# Reading an interface: a minibinder for an anti-sigma factor antagonist

The target is an anti-sigma factor antagonist from Desulfovibrio. Its site is a mostly helical surface that mixes nonpolar, polar and charged side chains.

Target sequence: MFTLLAESHNNVTVLRLTGDMLLPDVPDLNRQLEAYILAPGIRQVVLDLSQVEKVDASGLGVLVSASTKGRSQGRRLVLLTPAPPVEELLRRSEIEGFFPTFYSEEELKGYIPDTAE

The starting design is a 93-residue minibinder that faces this site with a helix, strands and loops.

Starting sequence: MSDLDVDASEVVVDLSGELTVRPVDEDLGPPLHELRIGRDDPDVEVVITVHRDPDGDLVAVVRMAGVPATAAEAKILARLALVSYEDELERER

Computed backbone of the complex, before any changes:
């Protein structure tokens, strides 16, 4: 079970995930991530994983799938502050370099400029 | 160089040694393990199956409908399927 809170900032959406990314969560997580990554006017989705409690290979698979769909539309999925269980699984799966990953919102701002109004 | 030029919704990733991607060109029989993203919904559409080929080596078949995976994406999905398979074997001990 998870919750996902969305914050929009021009062409960047920040999604804050709390809870689990396990096989039972996959259908709902996949559907929600796809909707955000394919939304009109979006250039990047930032997924905050700092509050993830549990994750398995199915959960990370959803992130790869969402990243693939985003790429086909010229959009990126970026990870923010992955919690220890996420970092451990990324390392064990040898895929740490697949996702752009940032460890603070300050660092993220340097990579993805805020769009000023 | 042209890993990205395989425009197929279904590819094989060899899991022994370096990961290499190739087209599906043979029947690999029943899988040892399946990692499915989108449970029981054919419209949600990443399925990776782990097989043992005739030489005894592990391979993964990656099926991604709608948007073809790049070779890099297929390799990542295959590695996740291998991890999932290994976790399954651990639980069966």
């Amino acid at each position: 079970m998870f919750t996902l809170l969305a914050e929009s900032h021009n062409n960047v959406t920040v999604l804050r995930l709390t809870g689990d990314m396990l096989l039972p969560d996959v259908p709902d997580l996949n559907r929600q991530l796809e909707a955000y990554i394919l939304a009109p006017g979006i250039r990047q989705v930032v997924l905050d994983l700092s509050q993830v409690e549990k994750v398995d290979a199915s959960g990370l698979g959803v992130l790869v799938s969402a990243s693939t769909k985003g790429r086909s539309q010229g959009r990126r999925l970026v990870l923010l502050t992955p919690a220890p269980p996420v970092e451990e699984l990324l390392r064990r799966s040898e895929i740490e370099g697949f996702f752009p990953t940032f460890y603070s919102e300050e660092e993220l701002k340097g990579y993805i400029p805020d769009t000023a109004e | 160089m042209s890993d990205l030029d395989v425009d197929a919704s279904e590819v094989v990733v060899d899991l022994s040694g370096e990961l290499t991607v190739r087209p599906v060109d043979e029947d690999l029989g029943p899988p040892l393990h399946e990692l499915r993203i989108g449970r029981d919904d054919p419209d949600v559409e990443v399925v990776i199956t782990v097989h043992r080929d005739p030489d005894g080596d592990l391979v993964a078949v990656v099926r991604m409908a709608g948007v073809p995976a790049t070779a890099a994406e297929a390799k990542i999905l295959a590695r996740l399927a291998l991890v999932s398979y290994e976790d399954e074997l651990e639980r069966e001990r």

Every structure and binding outcome here is computed, and none is measured. Each round mutates the binder and compares the variant with the running best, initially the starting design.

## Round 1

Glu73 to Asp and Ile76 to His alter the binder's helix. Glu73 hydrogen-bonds to target Thr68, forms a salt bridge with Arg71 and touches Phe98; Ile76 meets target Val64, Ile95 and Phe98. Does affinity go up or down?

Prediction: Sharply down. No reliable bound arrangement emerges. Aspartate may fall short of its partners and histidine may be too polar, but their effects cannot be separated.

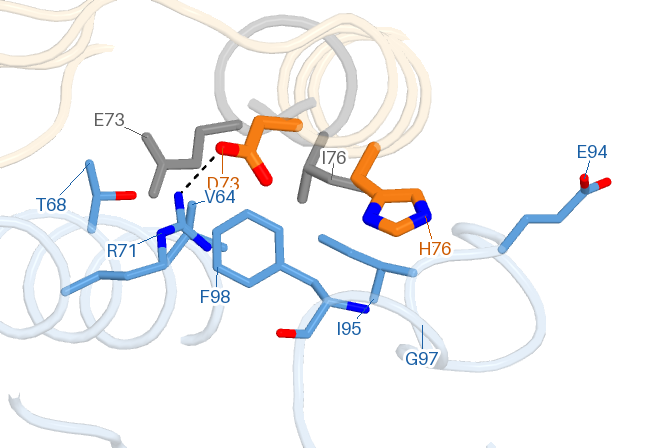
Ile76 to His and Glu73 to Asp, old side chains gray and new ones orange, with target residues including Val64, Arg71 and Phe98 in blue. The close-ups each come from a single predicted structure, whose polar contacts are dashed; the text follows the consensus of the predictions, so the two can differ.

## Round 2

Leu77 to Glu changes a helix residue resting against target Val64. Would you expect this to improve, impair or maintain binding?

Prediction: Likely impairs, severely. The binder's placement becomes uncertain, probably because burying a carboxylate beside valine removes its water without supplying a partner.

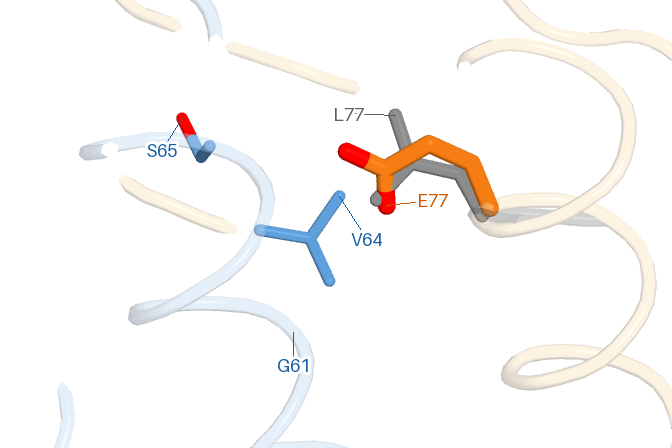
Leu77 to Glu beside target Gly61, Val64 and Ser65.

## Round 3

Ile76 to Lys replaces the helix side chain that meets target Val64, Ile95 and Phe98. Does this damage binding?

Prediction: It does; binding suffers badly. No convincing complex forms. Together with the histidine variant, this suggests that the patch needs a nonpolar partner.

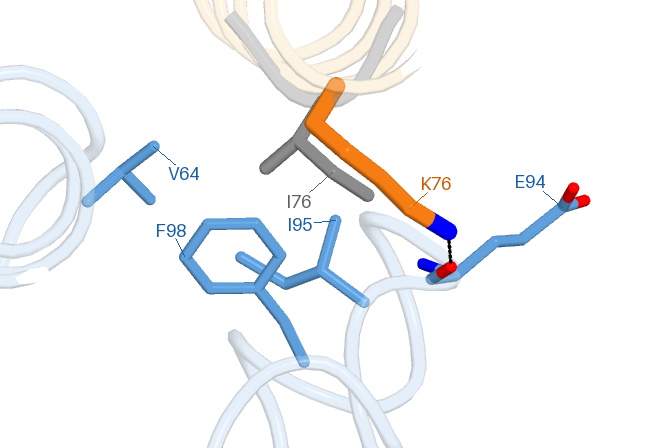
Ile76 to Lys among target Val64, Glu94, Ile95 and Phe98.

## Round 4

Glu73 to Tyr comes with Arg79 to Thr. On the helix, Glu73 pairs with target Arg71, while Arg79 pairs with target Glu94 and touches Ser93. Which way does affinity move?

Prediction: Far down. The binder has no dependable placement. Neither replacement is charged, so lost salt bridges are a plausible cause, though tyrosine's bulk could also matter.

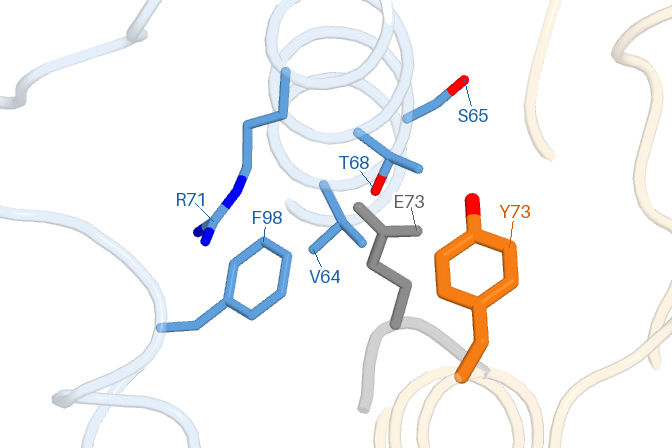
Glu73 to Tyr near target Thr68, Arg71 and Phe98.

## Round 5

Val46 to Leu changes a strand residue that grazes target Ser65, and Val83 to Ser changes a helix residue lying against target Ser93. Is binding improved, impaired or maintained?

Prediction: Likely impaired, and greatly. The complex is too uncertain to show new contacts. Crowding by leucine or lost packing with serine could each be responsible.

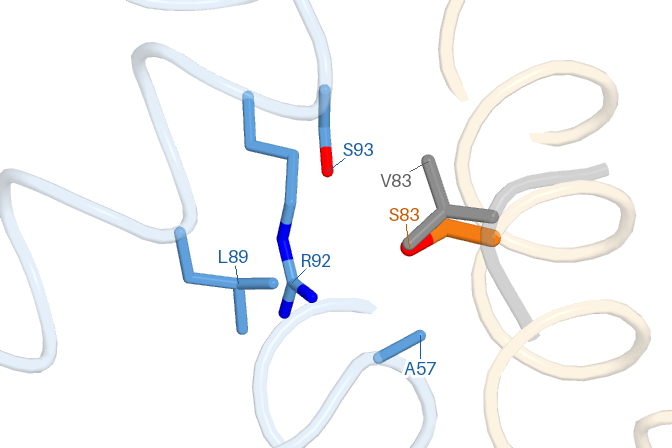
Val83 to Ser near target Leu89, Arg92 and Ser93.

## Round 6

Leu80 to Met swaps the helix residue seated against target Leu60 and Ile95. Is binding harmed?

Prediction: It is, severely. No trustworthy binding mode appears. Methionine is also nonpolar, so this spot may depend on the branched, less flexible shape of leucine.

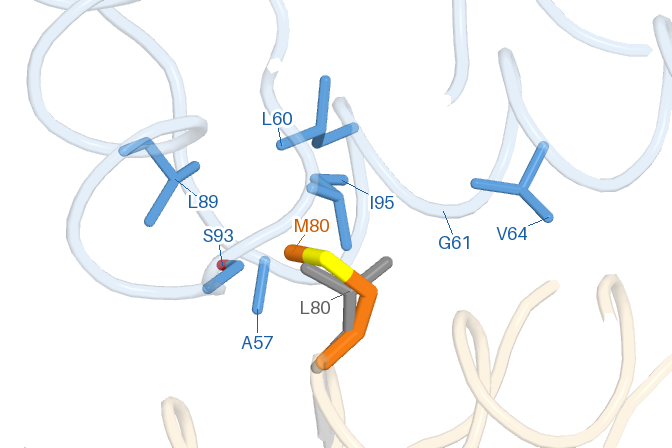
Leu80 to Met near target Leu60, Val64 and Ile95.

## Round 7

Arg39 to Met changes a loop residue that brushes target Pro27, and Arg79 to Asp changes the salt-bridge partner of target Glu94. In your view, does affinity rise or fall?

Prediction: It falls steeply. The docking becomes unreliable. Repulsion between Asp79 and target Glu94 is a reasonable guess, although neither mutation is tested alone.

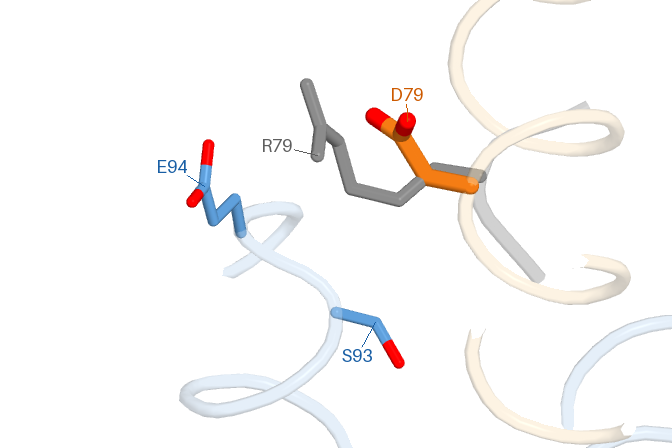
Arg79 to Asp beside target Ser93 and Glu94.

## Round 8

Val67 to His alters a loop residue nestled against target Thr68 and Ser72. Will binding improve, weaken or hold?

Prediction: Likely weakens. His67 only skims target Thr68 and loses Ser72, suggesting that the ring fits less snugly than compact valine.

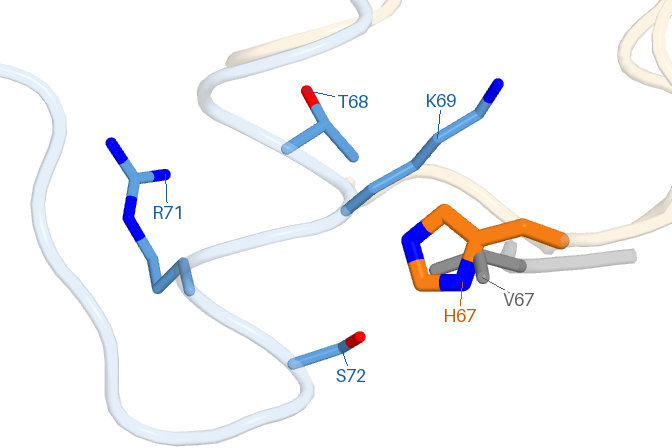
Val67 to His near target Thr68, Lys69, Arg71 and Ser72.

## Round 9

Ile37 to Thr accompanies Arg39 to Gly. Strand residue Ile37 covers target Gly61 and Val62, while Arg39 lightly touches target Pro27. Does the pair damage binding?

Prediction: It doesn't; binding is about the same. Thr37 hydrogen-bonds to the target backbone at Ser58, Gly61 and Val62, perhaps offsetting reduced nonpolar contact. Gly39 grazes target Asn30, and binder Leu35 reaches target Ala57. Neither mutation is kept, so the starting design remains the running best.

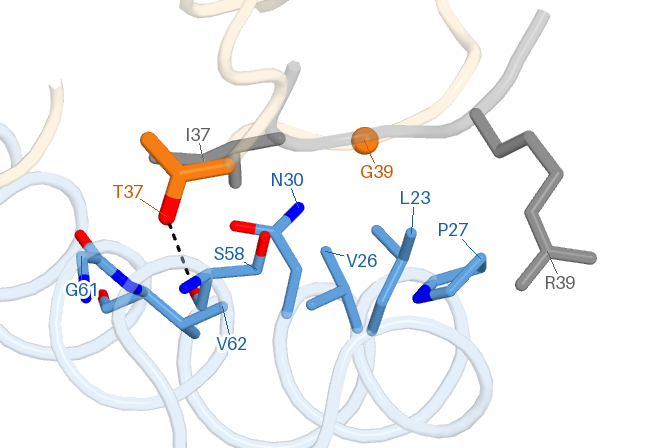
Ile37 to Thr and Arg39 to Gly near target Pro27, Asn30, Ser58, Gly61 and Val62.

## Round 10

Leu80 to Glu changes the helix contact with target Leu60 and Ile95. Is affinity pushed up or down?

Prediction: Down, by a wide margin. No credible complex emerges. Glutamate lacks leucine's shape, as methionine does, and its charge probably adds a penalty among nonpolar neighbours.

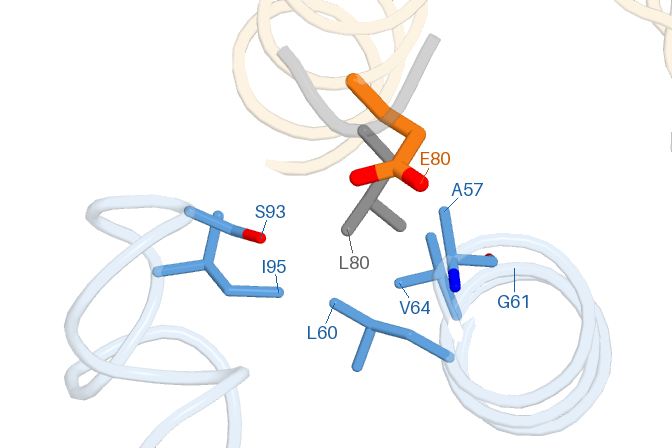
Leu80 to Glu near target Leu60, Val64 and Ile95.

## Round 11

Val44 to Asn changes a loop residue in faint contact with target Asn30, and Leu77 to Phe changes the helix residue against target Val64. Do they improve, impair or maintain binding?

Prediction: Likely improve. Phe77 spans target Val64 and Ser65, while Asn44 leans against target Lys69. The ring may offer broader coverage without the charge of glutamate, but either mutation could supply the gain. Both enter the running best.

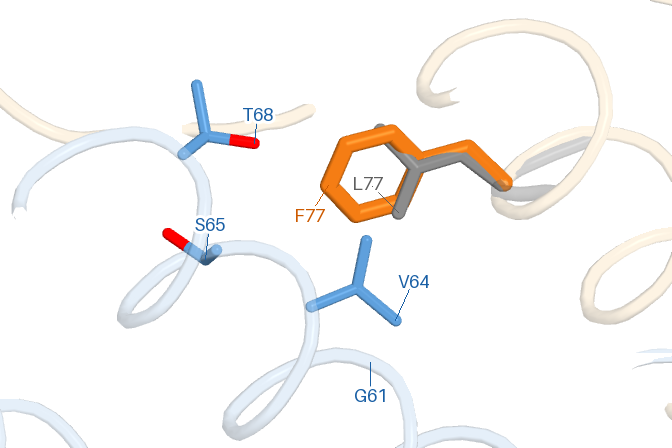
Leu77 to Phe beside target Gly61, Val64, Ser65 and Thr68.

## Round 12

Leu35 to Tyr replaces a strand residue that sits against target Ser58. Does this hurt binding?

Prediction: It does; binding suffers. Yet Tyr35 touches target Ala57 and Ser58 and hydrogen-bonds to the backbone of Ala57 and Gly61. These contacts do not explain the decline, a reminder that added hydrogen bonds need not bring a net gain.

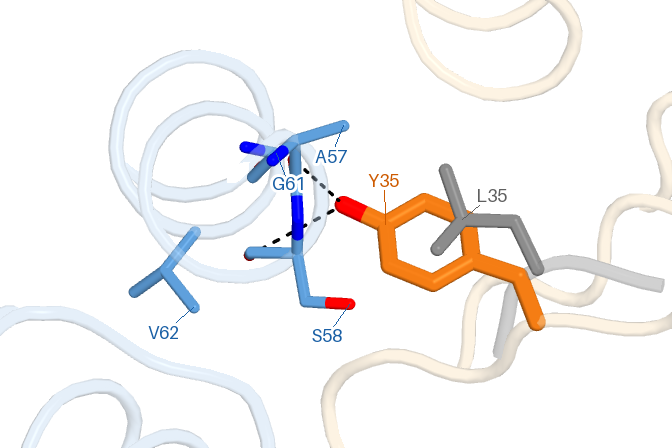
Leu35 to Tyr near target Ala57, Ser58, Gly61 and Val62.

## Round 13

Ala69 to Leu alters a binder loop residue with no lasting target contact. Would you put affinity up or down?

Prediction: Up. Leu69 only brushes target Thr68 and Arg71, but binder Met64, Glu73 and Arg79 gain packing against target Lys69, Arg71 and Ile95, respectively. The benefit may be indirect, through closer seating of the interface. Leu69 joins the running best.

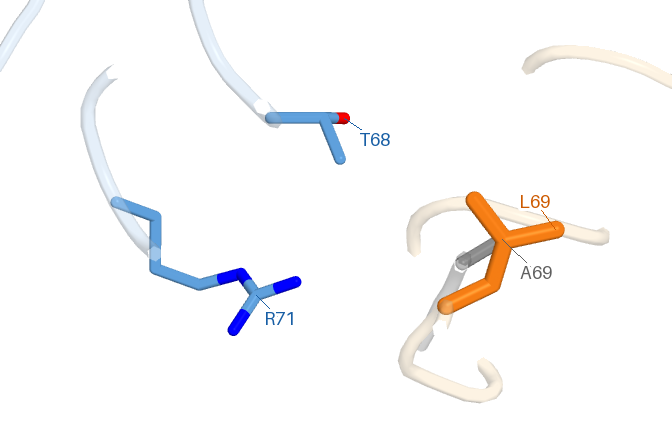
Ala69 to Leu beside target Thr68 and Arg71.

## Round 14

Gly38 to Gln and Arg39 to Asp change adjacent loop residues. In the running best, Gly38 grazes target Asn30 and Arg39 has no consistent partner. Is binding improved, impaired or maintained?

Prediction: Likely improved. Asp39 lies against target Pro27 and Arg31 and hydrogen-bonds to Asn30, while Gln38 makes only light contacts. Binder Asn44 gains a backbone hydrogen bond with target Asn30. This closer engagement may outweigh having Asp39 near the negative charge of target Glu34. Both mutations carry forward, with their separate contributions unknown.

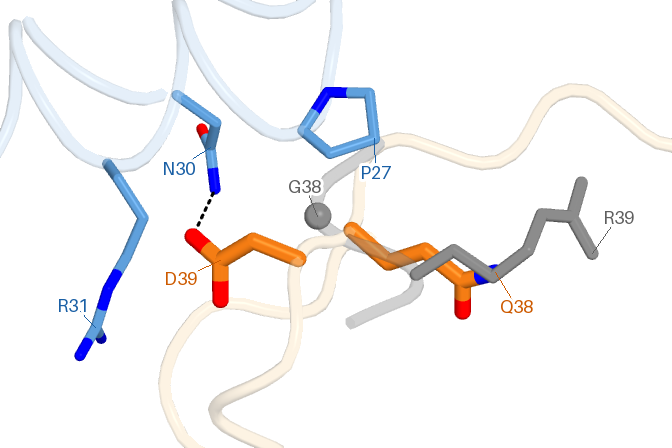
Arg39 to Asp and Gly38 to Gln near target Pro27, Asn30 and Arg31, with the old binder laid onto the new pose.

## Round 15

Ile37 to Glu and Val46 to Asp alter the strands. Ile37 covers target Gly61 and Val62, and Val46 just reaches target Ser65. Is binding damaged?

Prediction: It is; binding weakens. Asp46 forms a salt bridge with target Lys69, but Glu37 merely grazes target Leu23, and binder Asp39 and Asn44 lose hydrogen bonds. Unlike threonine, glutamate at position 37 seems to give up packing with little in return, though Asp46 may share responsibility.

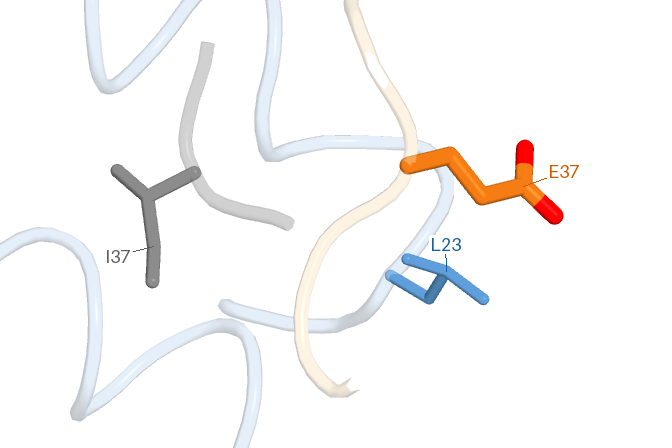
Ile37 to Glu near target Leu23, with the old binder superimposed on the new pose.

## Round 16

Met64 to Arg comes with Phe77 to Ile. The binder's strand residue Met64 lies along target Ser65, Thr68 and Lys69, while Phe77 covers target Val64 and Ser65. Does affinity climb or drop?

Prediction: It drops heavily. Arg64 finds no stable partner, and Ile77 scarcely reaches target Val64. Binder Asp39 gains a salt bridge with target Lys69, but binder Asn44 loses hydrogen bonds. Lost packing along the target helix probably outweighs the new loop contacts.

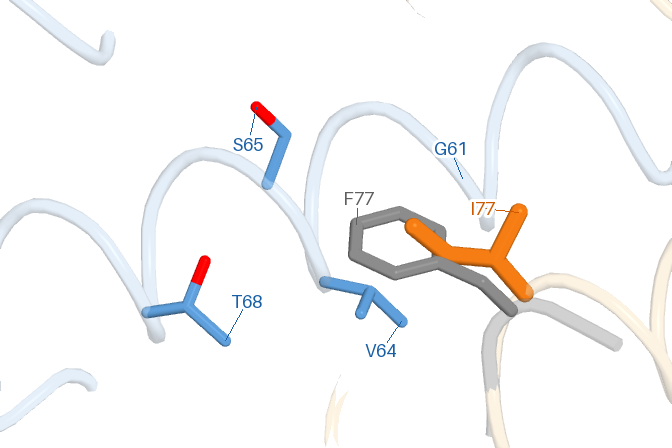
Phe77 to Ile near target Gly61, Val64, Ser65 and Thr68.

## Round 17

Phe77 to Leu and Leu80 to Ala alter the helix. Phe77 meets target Val64 and Ser65, and Leu80 meets target Leu60 and Ile95. Does the pair improve, impair or maintain binding?

Prediction: Likely impairs, greatly. Leu77 retains only target Val64 and Ala80 only target Leu60, while binder Arg79 and Val83 also lose contacts. The smaller side chains probably underfill the interface. Since the starting design tolerates Leu77, Ala80 is the stronger suspect, though it is not tested alone.

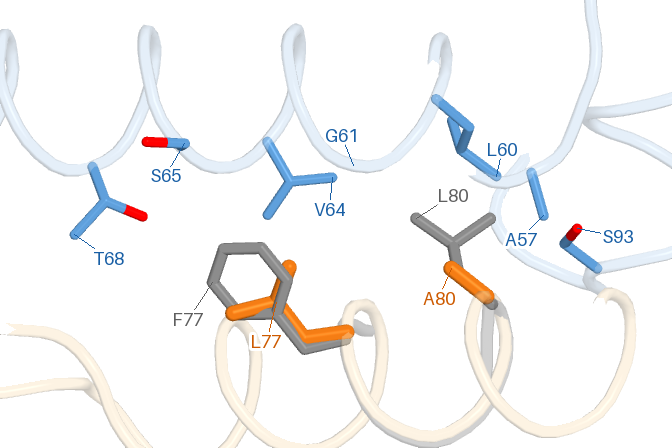
Leu80 to Ala and Phe77 to Leu near target Leu60, Val64 and Ser65.

## What this target wants from a binder

The best design overall is the round 14 variant, predicted to bind far better than the start. It carries Gly38 to Gln, Arg39 to Asp, Val44 to Asn, Ala69 to Leu and Leu77 to Phe.

Final sequence: MSDLDVDASEVVVDLSGELTVRPVDEDLGPPLHELRIQDDDPDNEVVITVHRDPDGDLVAVVRMAGVPLTAAEAKIFARLALVSYEDELERER

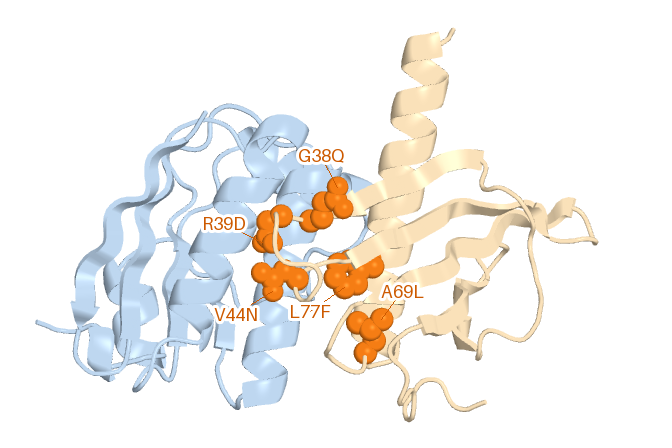
The final complex, target pale blue and binder pale orange, with side chains that differ from the start as orange spheres.

The predictions favor a nonpolar helix face, with binder Ile76, Phe77 and Leu80 covering target Leu60, Val64, Ile95 and Phe98. Complementary charges border it: binder Glu73, Arg79 and the unvaried Asp87 pair with target Arg71, Glu94 and Arg92, respectively.

Around this core, they favor keeping binder Leu35, Met64, Val67 and Val83 for packing, and isoleucine at position 37, where threonine also appears tolerable. In the loops, they favor Leu69 and the polar set of Gln38, Asp39 and Asn44 near target Asn30.

They disfavor charge at binder positions 76, 77 and 80, even a conservative methionine at 80, and the rings tried at 35 and 67. Variants that disturb the salt bridges at 73 or 79, or put charge at 37, 46 or 64, also fare worse, although that evidence comes only from paired mutations.